# Fitting an antibody to a DUF982 protein

A phenylalanine on one of the target's helices lies where the two chains of this antibody Fv meet, touched by loops from both. The target is a DUF982 domain-containing protein from the Rhizobium/Agrobacterium group. Every structure and every effect on binding described here comes from computer prediction, not from measurement.

Target sequence: MATGDWEKPVIIALPGFAHREVAGPFEALALLNEGWPTMAGAPFIKAKVACRAALEDRITPEQARRDFERAAREASRFQR

Starting antibody: VH: EVQLQQSGAELVRAGSSVKMSCKASGYTFTDRYMNWVKQRPGQGLEWIGYINPGDGSTKYNEKFKGKTTLTVDKSSSTAYMQLRSLTSEDSAVYFCARNSRIPRSGIFLYWGQGTTLTVSS VL: DISMTQGTSSLSARLGDRVTISCRASQDVNKNVNWYQQKPDGTVSLLIYYANILYSGVPSRFSGSGSGTDYSLTISTLEQEDIATYFCQQTNSLPYTFGGGTKLEIK

A model of the two together, with the target as the first chain:
């Protein structure tokens, strides 16, 4: 993959996102903005802020990865 | 602070070649793609192509294949664009524009000041 | 190639007006649209990316919207410094393509 993507993609398996491999902050931000299961939690907000920051060269992609993983875990619990 | 400093204006004869530069500072040069964009007076912007400074690989807009060559010098953090077989159609302002760290985003975060090329007969 | 059409090449408005600049793609670009401002001195800067995300440091009077093929840039309250030419760009597929630009003037 190009510079700036995550070494290991984040795997999500949420309704509407059917076992998606998310390679980096750009795809992550797109998913967070397109019908993410929960929009009120701190992990969701932090993930959006972090992915924007990575795209704007303010933080590393790996910092955004951690926040996106937290948002994905929150979303999976919400779906149960 | 990120800066992209482009070389000065060029006045050249039709049929010749020109090579212009874009010196980058304030970031790790090899970690970001560099794009080149053409702007003719009264016309919009045209993407010429990009180069990955890390390995020198390039992608060109088909319209500019054969006309342009993109290169880099890692030691001076400088990107170059060469235009060959110049015609009046090549008279334009040329910008270098640096990608976000995430190249597929296509976000051009920083732009050079532009280099004006005038091609005379 | 995906063509990007800005329906208005030149637009005049008064200070304080709400101004909307449109951009239409020849096919669905899935919000992969960025907006740039070119000041009269030729300097170009990013305003909006991914259709509606405001680049950090850009005044909040700028906003973007759209999906599919139809996108727009809005300036909620026009200021003197907003005199510029505005370009949309699609990044859905290579080659990247730009709209023809909309020159904004104060009347």

Antibody residues carry the prefix VH or VL, and residues without one belong to the target. Numbering runs sequentially along each chain.

## 1. What does VL Y50L do in CDR-L2?

VL Y50 rests against F26, that helical phenylalanine, and nearby A30. The leucine mutant ranks better than the start and becomes the best design so far.

Leucine keeps F26 and reaches L29 in place of A30, suggesting that a branched side chain suits this hydrophobic helix face. CDR-H3 also adjusts: VH R101 gains a salt bridge to D57, while VH S100 loses its hydrogen bond to the L55 backbone.

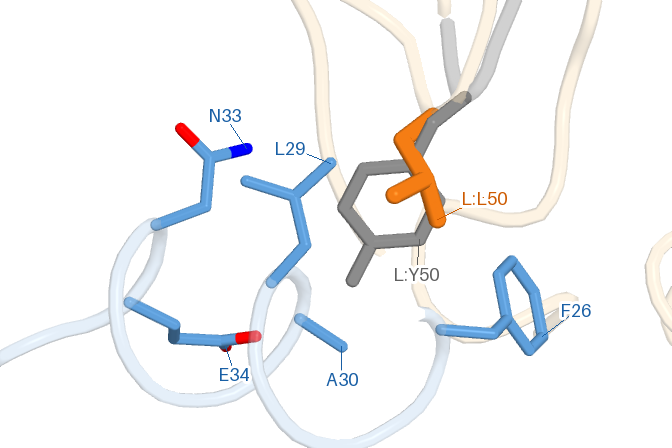
VL Y50L, with the old side chain in gray, the new one in orange, and target residues including F26, L29 and A30 in blue. Each close-up shows one of several predicted models, with close polar atoms joined by dashes; a bond that most other predictions lack is treated as absent in the text.

## 2. How does VL L50F compare?

VL L50 lies against F26 and L29. Phenylalanine is predicted to weaken binding, so leucine stays.

The ring touches A30 instead, and the CDR-H3 adjustments reverse. Since both aromatic residues trail leucine, the drawback is probably the ring's shape rather than tyrosine's hydroxyl.

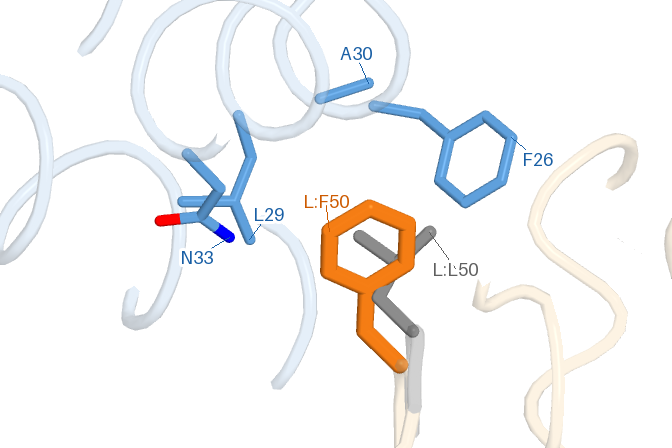
VL L50F beside target F26, L29, A30 and N33.

## 3. What happens with VL Y49E?

VL Y49, a framework residue, leans on E56 and hydrogen-bonds to it. This mutant ranks far worse and is dropped.

The antibody can no longer be placed reliably on the target. Plausibly, glutamate both removes the aromatic packing and repels E56.

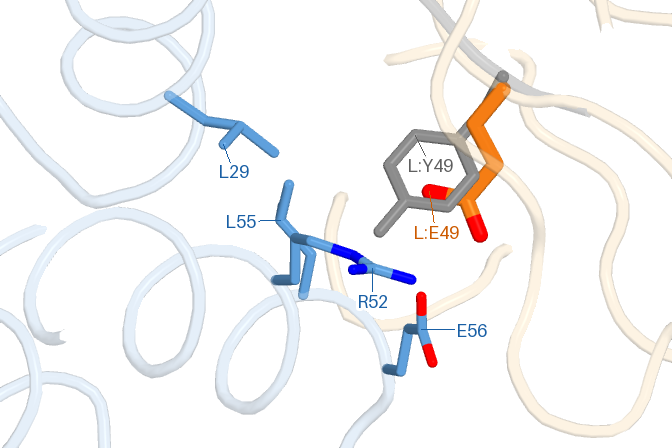
VL Y49E laid onto the earlier design's pose, near target L29, R52, L55 and E56.

## 4. What comes of combining VH R98K, VH R104S and VH L109K?

In CDR-H3, VH R98 forms a salt bridge with D57, VH R104 pairs with D5 and E27, and VH L109 touches E56. The combination is expected to be a much weaker binder and is not kept.

Its binding geometry is uncertain. Losing arginines that face acidic residues is a likely cost, but no single mutation can be blamed.

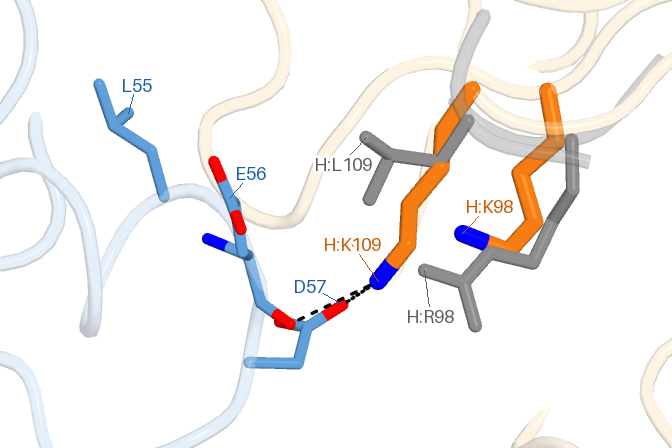
VH L109K and VH R98K with target L55, E56 and D57.

## 5. What is the effect of VH S100D?

VH S100 in CDR-H3 only grazes L55 in the best design so far. Aspartate is predicted to be very harmful, and serine remains.

No dependable complex emerges. A carboxylate may be poorly tolerated beside hydrophobic L55 and acidic E56 and D57, however little the serine seems to do.

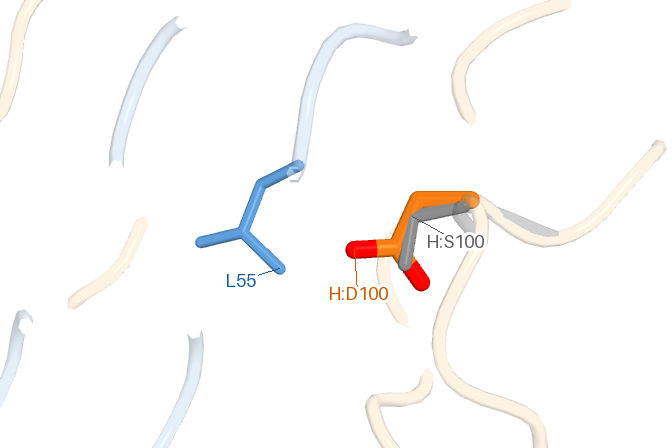
VH S100D superimposed on the earlier design's pose, next to target L55.

## 6. How does VH R104F fare?

VH R104 makes salt bridges to D5 in a loop and E27 in a helix. The mutant is predicted to bind far more weakly and is set aside.

The model is too uncertain to show new contacts. Phenylalanine cannot pair with these acids, which suggests that arginine's charge matters here, consistent with the mutant containing VH R104S.

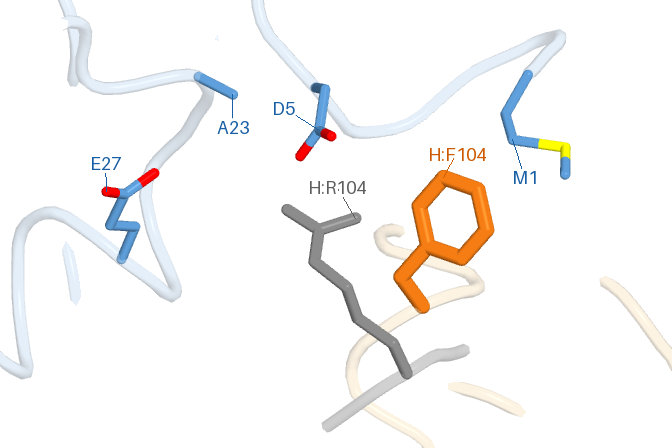
VH R104F among target M1, D5, A23 and E27.

## 7. What do VH D31K, VH I102L and VL N52D do together?

VH D31 in CDR-H1 brushes A2, VH I102 in CDR-H3 nestles against G4, F26 and L55, and VL N52 in CDR-L2 hydrogen-bonds to N33. Together the mutations are predicted to weaken binding greatly, and none is kept.

Without a trustworthy structure, the cause stays open. Altered branching at VH 102 and a disturbed bond to N33 are both candidates.

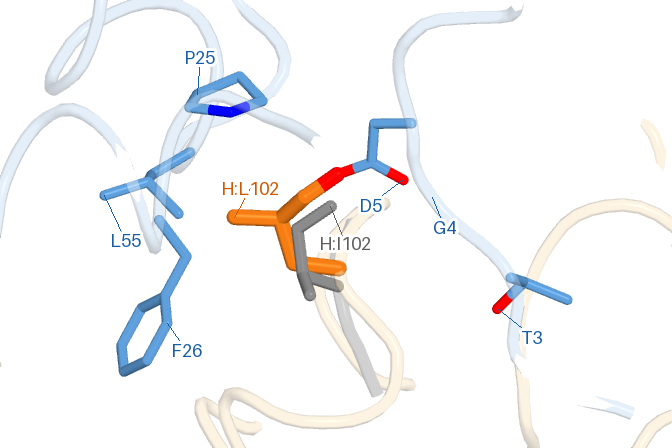
VH I102L with target residues including G4, P25, F26 and L55.

## 8. What does VH R101V change?

VH R101 in CDR-H3 touches G4 and P61, hydrogen-bonds to the backbones of A54 and I59, and forms a salt bridge with D57. Valine is predicted to strengthen binding and is carried forward.

It retains only the P61 contact, but VH S100 regains its bond to L55 and VH I102 again meets P25. A compact side chain may let the loop settle in a way that outweighs the lost polar contacts.

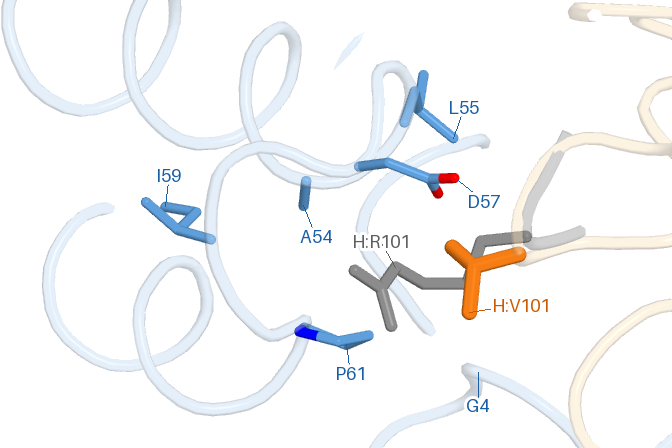
VH R101V with target G4, A54, L55, D57, I59 and P61.

## 9. What follows from VL N32R, VL Y55R and VL S56Q?

VL N32 in CDR-L1 skims F26. In CDR-L2, VL Y55 lies against E56, while VL S56 hydrogen-bonds to E56 and R58. The mutant is predicted to bind more tightly, and all three mutations enter the best design so far.

VL R32 lightly touches F26 and A30, and VL R55 stays against E56. VL Q56 now bonds to E56 only through its backbone, but keeps the R58 bond and adds packing there. Elsewhere, VH I107 reaches F26 and VL L50 reaches A30. Extra positive charge may suit this acidic site, though the individual contributions cannot be separated.

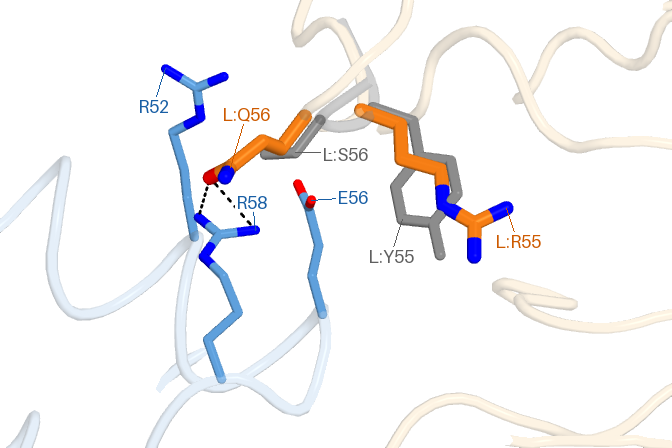
VL S56Q and VL Y55R beside target R52, E56 and R58.

## 10. How does VH I102V affect the interface?

VH I102 sits among G4, P25, F26 and L55. The valine mutant ranks about the same, so isoleucine stays.

Valine touches the same residues, and VH V101 picks up G4. A shorter β-branched side chain appears sufficient here.

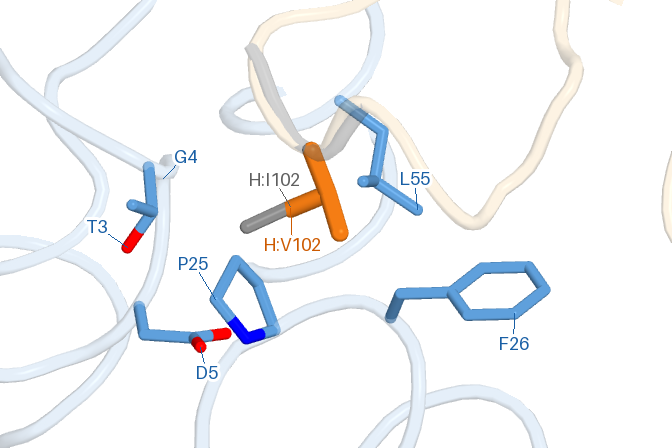
VH I102V amid target residues including G4, P25, F26 and L55.

## 11. What happens when VH V101R restores the starting residue?

VH V101 rests on P61. With arginine back, the design ranks worse, and valine is retained.

Arginine keeps P61 and recovers its polar links to A54, I59 and D57, while the bond from VH S100 to L55 disappears again. As in mutant 8, arginine's contacts seem to come at the expense of the loop's fit.

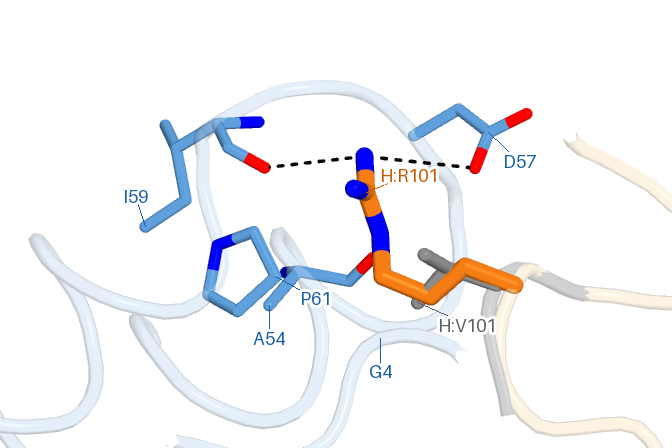
VH V101R with target G4, A54, D57, I59 and P61.

## 12. How do VH N52S, VH P103L and VL Y49P act in combination?

VH N52 in CDR-H2 hardly reaches A2, VH P103 in CDR-H3 contacts T3, and VL Y49 holds E56 through packing and a hydrogen bond. This mutant ranks far worse and is discarded.

VH S52 meets M1, and VH L103 adds a backbone hydrogen bond with T3. However, VL P49 nearly loses E56, and contacts elsewhere with F26, A30 and N33 disappear. Removing the tyrosine is a reasonable suspect given VL Y49E, although it is not isolated here.

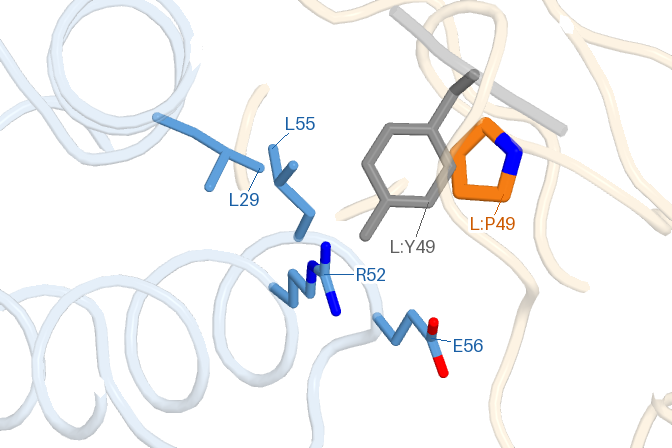
VL Y49P near target L29, R52, L55 and E56.

## 13. What is the result of VL I53S?

VL I53 in CDR-L2 lies across L29, N33 and R52. Serine is predicted to be harmless but no real help, and is not adopted.

It makes only glancing contact with those residues, and VL N52 loses its bond to N33. New packing between VL Y49 and L55 may compensate.

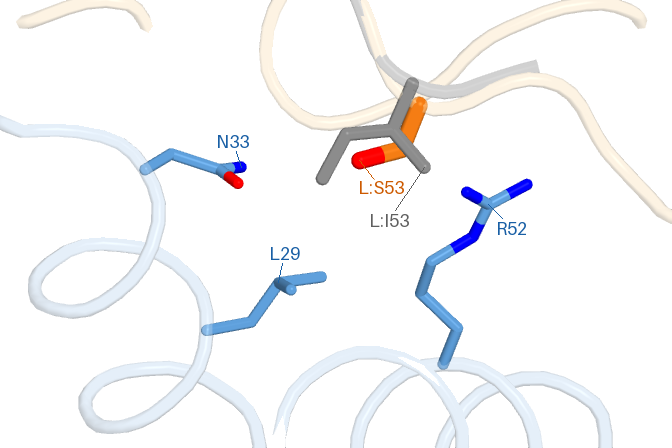
VL I53S facing target L29, N33 and R52.

## 14. How does the design respond to VL R55P?

VL R55 lies alongside E56. Predicted binding is essentially unchanged with proline, and arginine stays.

Proline scarcely reaches E56, which suggests that neither this packing nor this particular charge is essential.

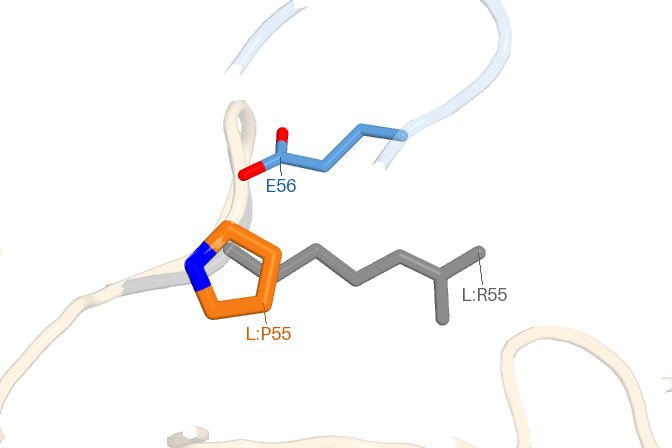
VL R55P next to target E56.

## 15. What do VH V101R, VH I102L and VL L50Y add up to?

VH V101 touches P61, VH I102 contacts G4, P25, F26 and L55, and VL L50 covers F26, L29 and A30. The mutant is expected to be a far weaker binder and is not carried forward.

VH R101 keeps P61 and bonds to D57 through its backbone, VH L102 trades G4 and F26 for D5 and P61, and VL Y50 misses L29. VH S105 and VH I107 also leave F26, and VH S100 loses its bond to L55. Arginine and tyrosine each rank worse at these positions in single comparisons, and looser packing around F26 may add to the cost.

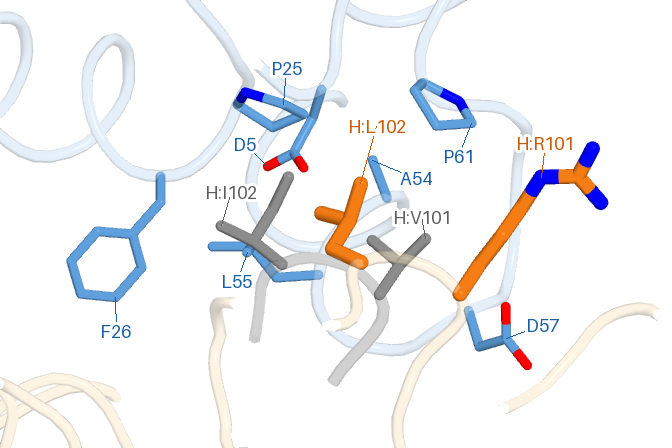
VH I102L and VH V101R with target residues including P25, F26, L55, D57 and P61.

## Which design ranks best overall?

Mutant 9 does, and it ranks far better than the start, with a confidently predicted interface. It carries VH R101V, VL N32R, VL Y50L, VL Y55R and VL S56Q.

Final antibody: VH: EVQLQQSGAELVRAGSSVKMSCKASGYTFTDRYMNWVKQRPGQGLEWIGYINPGDGSTKYNEKFKGKTTLTVDKSSSTAYMQLRSLTSEDSAVYFCARNSVIPRSGIFLYWGQGTTLTVSS VL: DISMTQGTSSLSARLGDRVTISCRASQDVNKRVNWYQQKPDGTVSLLIYLANILRQGVPSRFSGSGSGTDYSLTISTLEQEDIATYFCQQTNSLPYTFGGGTKLEIK

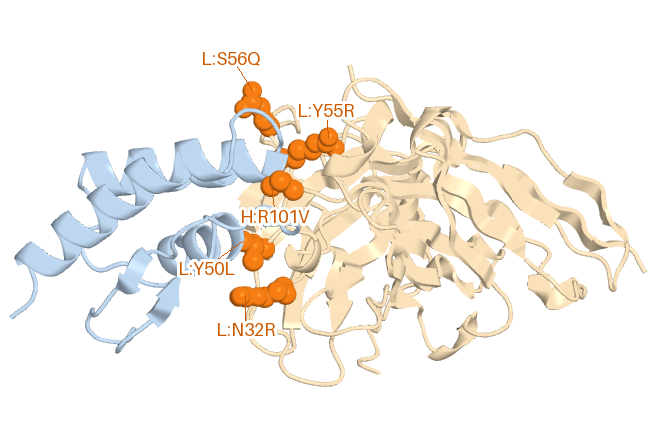
The whole final complex, with the target in pale blue, the antibody in pale orange, and side chains that differ from the start as orange spheres.

## What does this target want from a binder?

The predictions favor aliphatic side chains against the hydrophobic parts of the site: leucine at VL 50 for F26 and L29, isoleucine or valine at VH 102 for P25, F26 and L55, and valine at VH 101 for P61.

For the acidic residues, they favor keeping arginine at VH 104 opposite D5 and E27, and tyrosine at VL 49 against E56. VH R32 and VH R98 pair with D57, and VL Q56 engages E56 and R58, though none of these is tested alone. VL 53 and VL 55 appear more forgiving.

The predictions argue against acidic residues at VH 100 or VL 49, aromatic rings at VL 50 or VH 104, and arginine at VH 101, where a richer set of contacts ranks below a compact fit.